# Mutating a minibinder against ComFB

The target was the late competence development protein ComFB from Saccharospirillaceae, possibly a single domain of it: MTIDTQIANYYEKLVVDELTSRDEVAGKPEDELADIACVALNRLPARYYRFSVDMAFYLSVQEQHQMELAVRDAVTHALKFVQEHGRGGE

The starting binder was an 83-residue minibinder: SNGYSEEEFYRYLEEVEELRRRAKFVSDEDEKYTIKIYFRIIRIGLEAFLKAKDEKEKRRLFRGLKRRLRELREFMEEVEASN

Modelled complex:
Amino acid sequence: MTIDTQIANYYEKLVVDELTSRDEVAGKPEDELADIACVALNRLPARYYRFSVDMAFYLSVQEQHQMELAVRDAVTHALKFVQEHGRGGE
Amino acid sequence: SNGYSEEEFYRYLEEVEELRRRAKFVSDEDEKYTIKIYFRIIRIGLEAFLKAKDEKEKRRLFRGLKRRLRELREFMEEVEASN
């Protein structure tokens, strides 16, 4: 067992959930979704955890609401950025 | 009991479903987001609770589940009183 499989950034979970809830991502290839996710994550701070229940029980509901708002904004920006620039301005 | 019982767990699930039905009548966007977060917390906690095999861990998780359900119940009462 390695520690790299035991730790995660909670914003990754939130970004993926937000992306899959958006109608404008329907039909996009997974490579493009990954590019969008990376752009979104680079606008967000890190919140590391080992067990998602610890984050769910530890964070206040207001804190979790603010995190969701930040994720929504980051994903909106990332969708426009990738649409206009492809792979992050390649 | 010294943590939880099957009867206590069943009553927990019944209240979650009651609160979910009551949540359908909430129209304010910020209140809807708060309620959504509570249900996500409860779902994550219930999944962990059902997977846990250690009784000490199950008791810890159920205490957390009860706290978050109480918070949601109180929030719903405030929302409903202001409407």

The binder's second and third helices lay against a mostly helical site. There the target offered a largely hydrophobic patch (Val53, Ala56, Phe57, Val61) and a more polar stretch (Gln64, His65, Glu68, Arg72). Each mutant was built from, and compared with, the best design up to that point, called the parent sequence. All structures and binding outcomes here were computed, not measured.

## T34D and K51E

Together, T34D and K51E improved predicted binding, and both were kept. On the binder's second helix, Thr34 had only grazed the target's Val61, whereas Asp34 rested against it and hydrogen-bonded to His65. Binder position 51 made no lasting contact as Lys or Glu. The new hydrogen bond was a plausible cause, though neither mutation was tested alone.

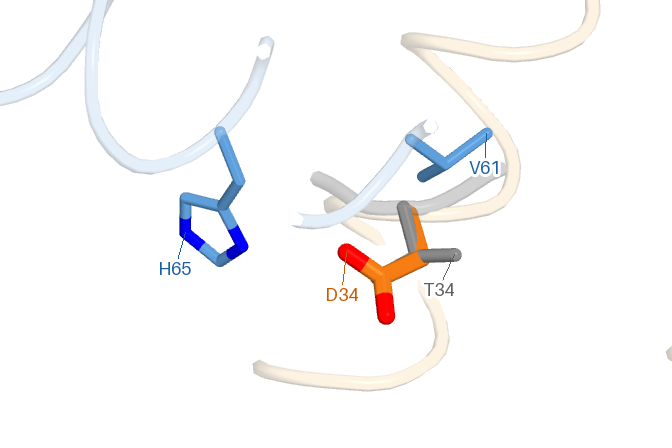
T34D beside the target's Val61 and His65, with the old side chain gray, the new one orange and target residues blue. Each close-up shows one of several predicted models, with close polar atoms joined by dashes; the text goes by what most predictions agree on, which may be fewer bonds.

## Y38V

Y38V was a loss for predicted binding and was dropped. Tyr and Val at this second-helix position both touched the target's Val61, but the neighboring binder residue Ile37 lost its contact with Val61 in the mutant. The larger ring may have helped hold that cluster together.

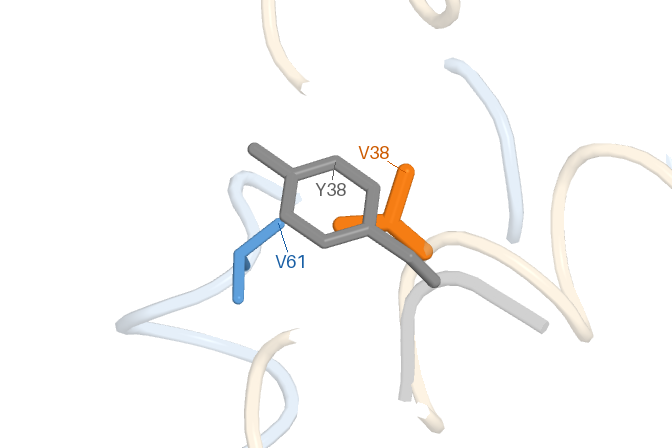
Y38V next to the target's Val61.

## Y33L

Carrying Y33L, the binder was expected to attach much more firmly, and this became the parent sequence. Tyr33, on the second helix, had leaned on the target's His65. Leu33 nestled among His65, Glu68, Leu69 and Arg72, and the binder's Lys36 gained a salt bridge to the target's Glu18. A compact aliphatic side chain apparently fitted better than a ring against Leu69 and the carbon stems of its charged neighbors.

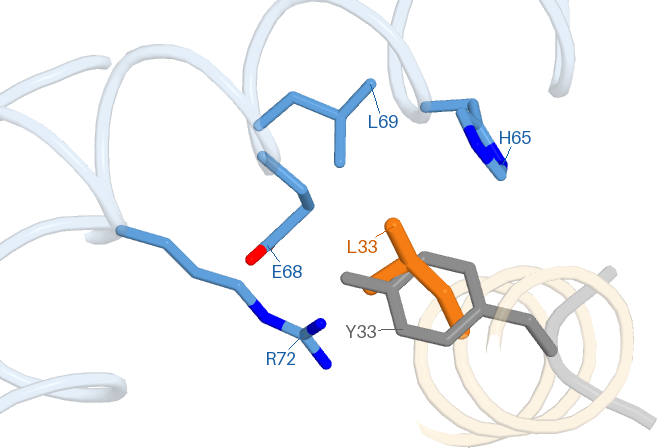
Y33L with the target's His65, Glu68, Leu69 and Arg72.

## A48I

A48I sharply weakened predicted binding and was discarded. Ala48, further along the second helix, had sat against the target's Val53, while Ile48 met Asp54 instead. The binder's Ile44 also came away from the target's Ser52, Val53 and Ala56, suggesting that the extra bulk wedged the surfaces apart.

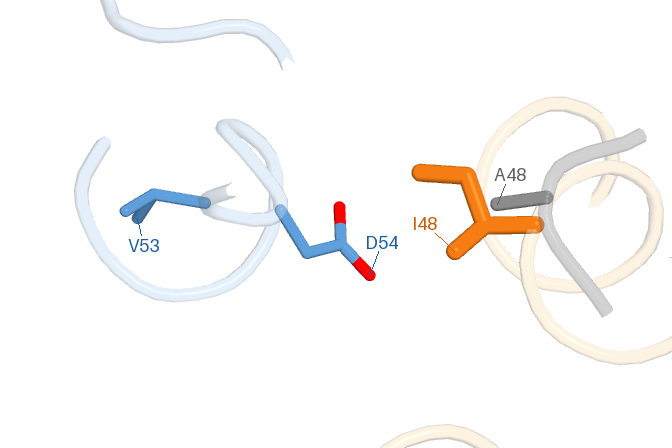
A48I near the target's Val53 and Asp54.

## L33D

L33D was a large loss for modelled binding, so Leu stayed. Asp33 formed a salt bridge with the target's Arg72 but gave up Leu's packing against His65, Glu68 and Leu69. The binder's Lys36 also lost its salt bridges to the target's Glu18 and Glu68. Pairing with Arg72 seemed a poor substitute for nonpolar contact.

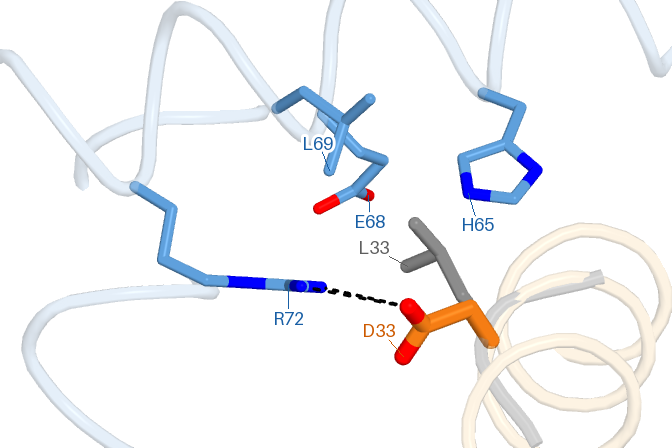
L33D with the target's His65, Glu68, Leu69 and Arg72.

## I44L and L65D

With I44L and L65D, the binder was predicted to attach far less firmly, and the pair was rejected. In the parent sequence, Ile44 had touched the target's Lys13, Ser52, Val53 and Ala56, and Leu65 on the third helix had lain against Phe57. The mutant could not be placed reliably, so its contacts were unknown. Putting a carboxylate against an aromatic face is usually costly, but this mutant alone could not separate the mutations.

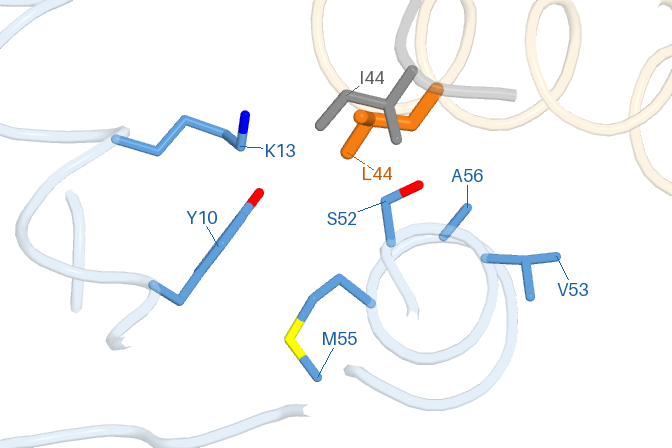
I44L with the target's Tyr10, Lys13, Ser52, Val53, Met55 and Ala56.

## L33R and L65F

L33R with L65F weakened predicted binding, and neither was kept. The binder's Arg33 still touched the target's His65 and Leu69 and paired with Glu68, but brought a positive charge close to Arg72. Phe65 only brushed the target's Phe57, where Leu had packed.

Elsewhere, the binder's Arg40 gained a hydrogen bond to the target's Gln64 but left Leu14, and the binder's Lys36 and Arg43 lost salt bridges to Glu18 and Asp17, respectively. Repulsion, poorer packing or both could have been responsible.

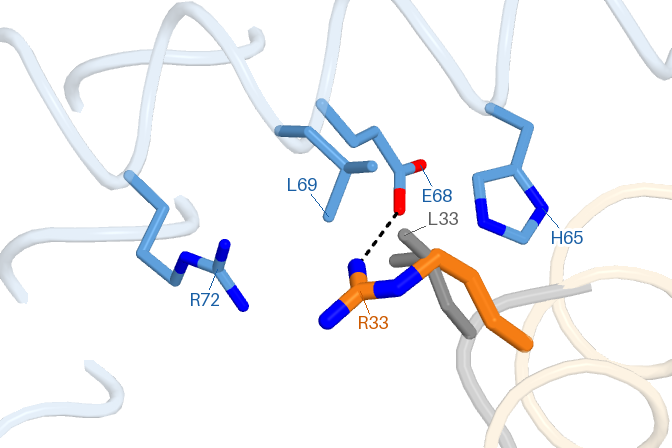
L33R with the target's His65, Glu68, Leu69 and Arg72.

## L33K and R40K

L33K with R40K was a heavy loss for computed binding and was set aside. Lys33 sat near the target's like-charged Arg72 with none of Leu's packing. Arg40, on the second helix, had rested on the target's Leu14 and bridged Asp17 and Glu68, which Lys40 merely skimmed. The binder's Asp30 also left the target's His65, and Lys36 lost its salt bridges. Lysine preserved the charge at position 40 but not the contacts, although either mutation could have driven the loss.

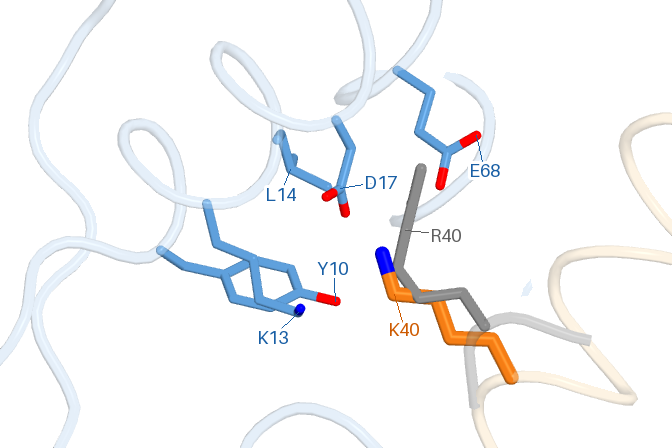
R40K with the target's Tyr10, Lys13, Leu14, Asp17 and Glu68.

## L69I

Carrying L69I, the binder was expected to attach about as firmly as the parent sequence, which was retained. Neither Leu nor Ile at this third-helix position made lasting contact with the target. The binder's Leu65 slipped off the target's Phe57 at no evident cost.

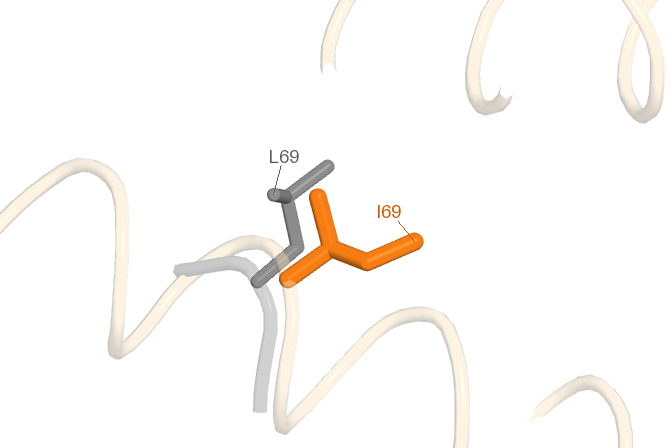
L69I, with no target residue close enough to be drawn.

## G64E and L69I

G64E with L69I had little effect on predicted binding and was not adopted. On the third helix, Glu64 lay against the target's Phe57, which Gly had hardly reached, while Ile69 again made no steady contact. The binder's Leu65 left Phe57, and its Arg68 lost hydrogen bonds to the target backbone at Ala56 and Leu59. The gain and the losses may have cancelled.

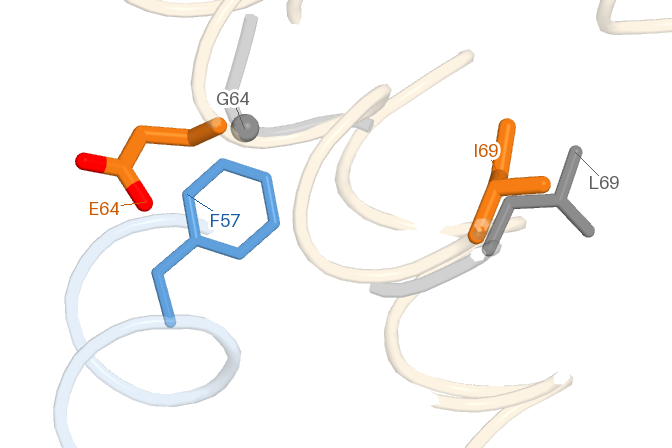
G64E and L69I, shown with the target's Phe57.

## I44L

I44L alone was roughly binding-neutral in the prediction, so the parent sequence stood. Leu44 kept contact with the target's Ser52 and Ala56 but not Lys13 or Val53. This tolerance pointed to L65D, alone or in combination, as the cause of the earlier pair's large loss. Since losing Leu65's contact with the target's Phe57 had been tolerated, the trouble was probably the introduced charge or a disturbed binder fold.

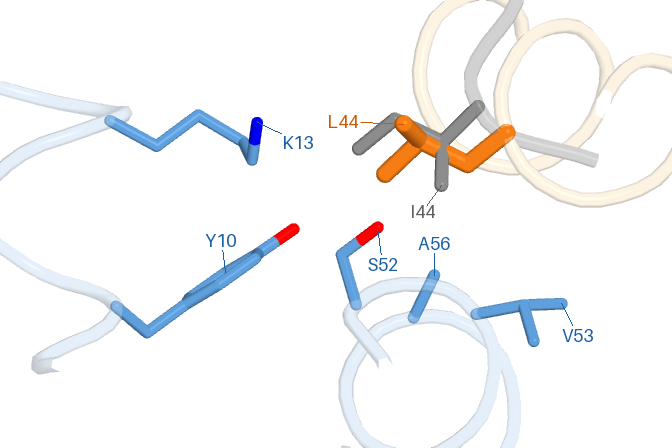
I44L with the target's Tyr10, Lys13, Ser52, Val53 and Ala56.

## L33I and I44Q

Carrying L33I and I44Q, the binder was predicted to attach more firmly, and both entered the parent sequence. Ile33 kept Leu's contacts with the target's His65, Glu68 and Arg72, though not Leu69. Gln44 still touched the target's Ala56, gave up Lys13, Ser52 and Val53, and reached Tyr10 with both packing and a hydrogen bond. The binder's Lys36 settled against the target's Glu68 as Ile37 left it. An amide suits a tyrosine hydroxyl, but neither mutation was isolated to establish the credit.

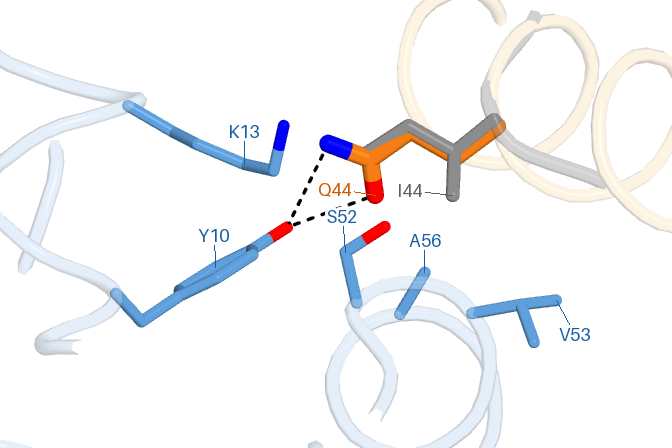
I44Q with the target's Tyr10, Lys13, Ser52, Val53 and Ala56.

## D34E and R43D

D34E with R43D greatly weakened modelled binding, and both were dropped. The longer Glu34 still touched the target's Val61 but lost Asp's hydrogen bond to His65. On the same helix, Asp43 made no lasting contact where Arg had paired with the target's Asp17.

The binder's Ile37 and Gln44 also stopped packing against the target's Val61 and Tyr10, respectively. A new salt bridge from the binder's Glu29 to the target's Arg72 evidently did not compensate.

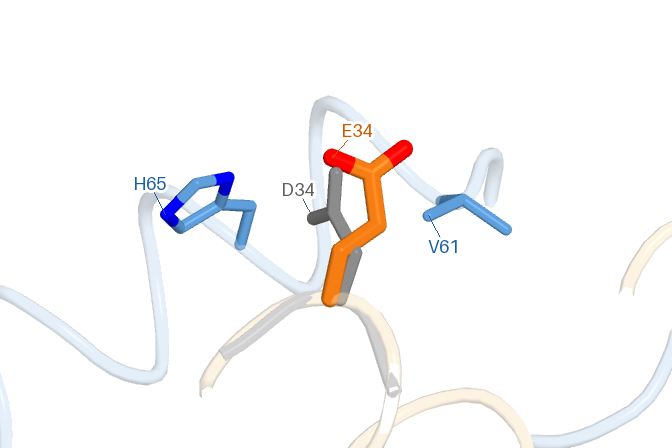
D34E beside the target's Val61 and His65.

## I33V and D34E

I33V with D34E was a large loss for predicted binding and was not carried forward. The shorter Val33 touched the target's His65 and Glu68 but no longer Arg72. Glu34 again missed the hydrogen bond to His65, and the binder's Ile37 again left the target's Val61. Its Arg40 also lost the salt bridge to the target's Asp17. Those recurring losses made D34E a suspect, although it was never tested alone.

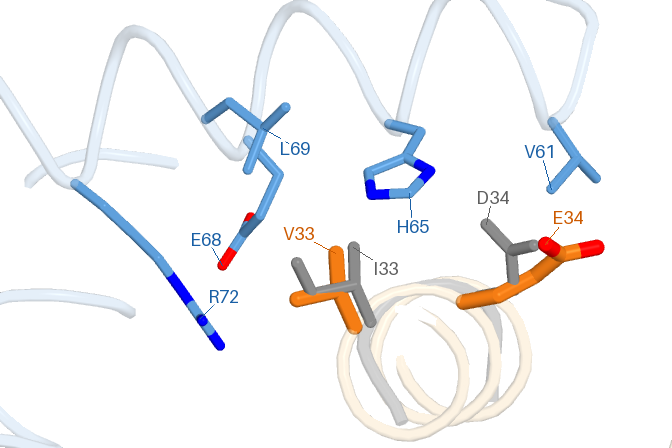
I33V and D34E with the target's Val61, His65, Glu68, Leu69 and Arg72.

## G45Y and R68M

With G45Y and R68M, the binder was expected to hold on about equally well, leaving the parent sequence unchanged. Tyr45 on the second helix covered the target's Val53 and Ala56, where Gly had made little contact. Met68 on the third lost Arg's packing against the target's Phe57 and its hydrogen bonds to the backbone of Ala56, Phe57 and Leu59.

The binder's Gln44 shifted its packing from the target's Tyr10 and Ala56 to Ser52 and Val53, and Ile41 left Phe57. The added ring may have offset these losses.

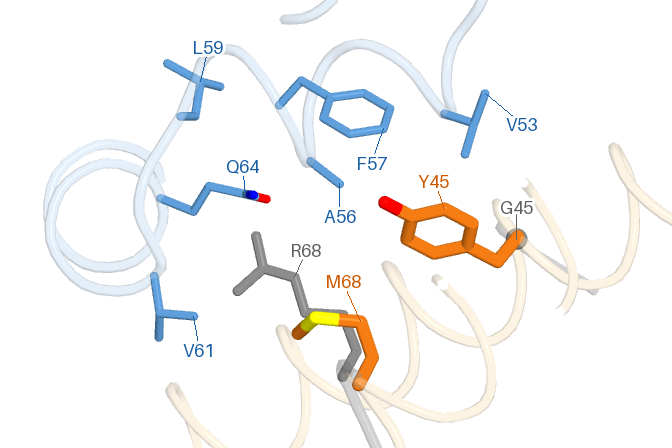
G45Y and R68M with the target's Val53, Ala56, Phe57, Leu59, Val61 and Gln64.

## D30H

D30H had no clear effect on predicted binding and was not kept. Early in the second helix, both Asp and His rested against the target's His65, and His30 added a hydrogen bond to it. The contacts did not explain why this brought no gain.

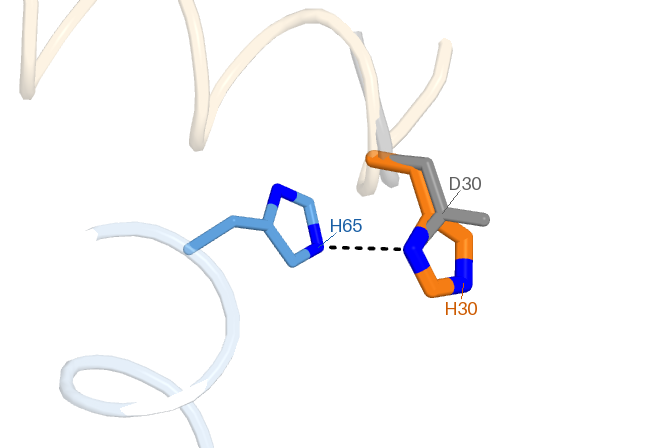
D30H beside the target's His65.

## R40L

R40L was a loss for computed binding, so Arg stayed. Leu40 only grazed the target's Asp17, giving up Arg's salt bridges to Asp17 and Glu68 and its packing against Leu14. Lys had also failed to hold these contacts, suggesting that the position needed arginine's reach and broad guanidinium group as well as its charge.

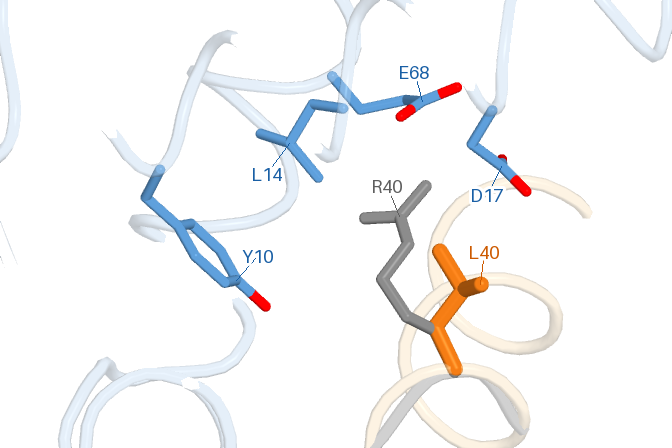
R40L with the target's Tyr10, Leu14, Asp17 and Glu68.

## R67F

Carrying R67F, the binder was predicted to attach with similar firmness, and the mutation was not retained. Arg67 on the third helix had only brushed the target's Phe57, and Phe67 found no steady partner. The binder's Arg40 lost its salt bridge to the target's Asp17, and Gln44 its packing against Tyr10, without an apparent penalty.

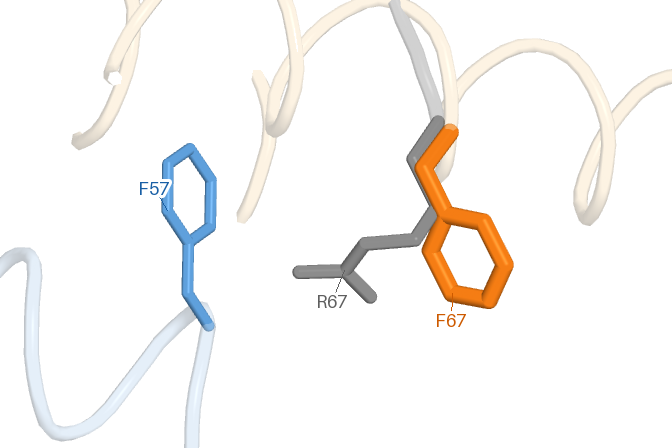
R67F near the target's Phe57.

## K36R and I37L

K36R with I37L strongly weakened predicted binding and was rejected. Lys36 had paired with the target's Glu18 and Glu68, whereas Arg36 kept only the unfavorable closeness to Arg72. Leu37 retained Ile's contacts with the target's Gln64 and His65 but lost Val61. The binder's Arg40 also left the target's Leu14 and Asp17, and Gln44 lost its hydrogen bond to Tyr10. Both mutations were chemically conservative, so shape seemed to matter here, though their shares remained unknown.

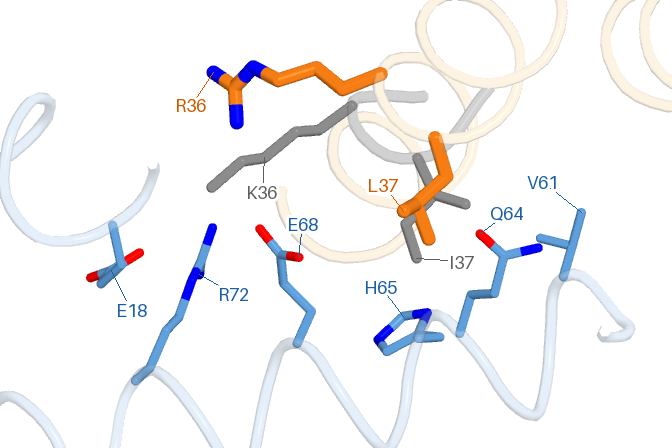
K36R and I37L with the target's Glu18, Val61, Gln64, His65, Glu68 and Arg72.

## The final design

The best design overall came from the L33I and I44Q mutant and differed from the start by Y33I, T34D, I44Q and K51E. It was predicted to bind far better than the starting binder, with a confidently modelled interface.

Final sequence: SNGYSEEEFYRYLEEVEELRRRAKFVSDEDEKIDIKIYFRIIRQGLEAFLEAKDEKEKRRLFRGLKRRLRELREFMEEVEASN

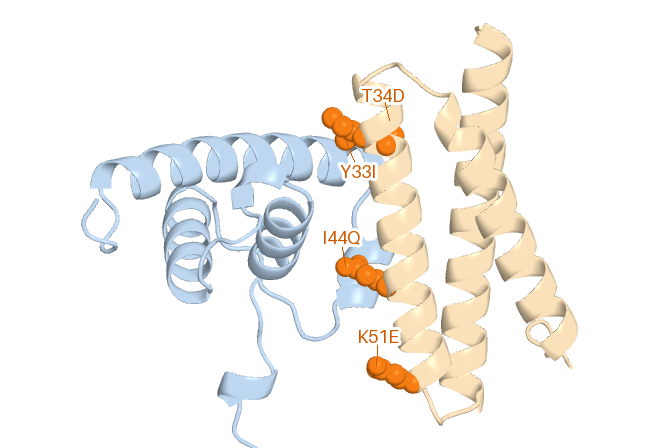
The final complex, with the target pale blue, the binder pale orange and side chains that differ from the start as orange spheres.

## What ComFB wants from a binder

The predictions favored an interface carried mainly by the binder's second helix. Position 33 did best with Leu or Ile against the target's His65, Glu68 and Arg72. The preferred design had Asp34 hydrogen-bonded to the target's His65, Ile37 and Tyr38 around Val61, and Ile41 against Ala56, Phe57 and Gln64. The binder's Lys36, Arg40 and Arg43 complemented the target's acidic Asp17, Glu18 and Glu68, with the most direct evidence for Arg40.

Binder position 44 accepted Ile or Leu, or Gln reaching the target's Tyr10, while position 48 favored a small Ala against Val53. On the third helix, Leu61 and Leu65 covered the target's Val53 and Phe57, and Arg60 paired with Asp54. Mutations at binder positions 30, 45, 64, 67, 68 and 69 made little net predicted difference, though some were only tried in pairs.

The predictions argued against Asp at binder position 33, Val at 38, Leu at 40 and extra bulk at 48. With less certainty, since they came in pairs, they also disfavored a positive charge or Val at 33, Glu at 34, Lys at 40, Asp at 43 or 65, and Arg36 together with Leu37.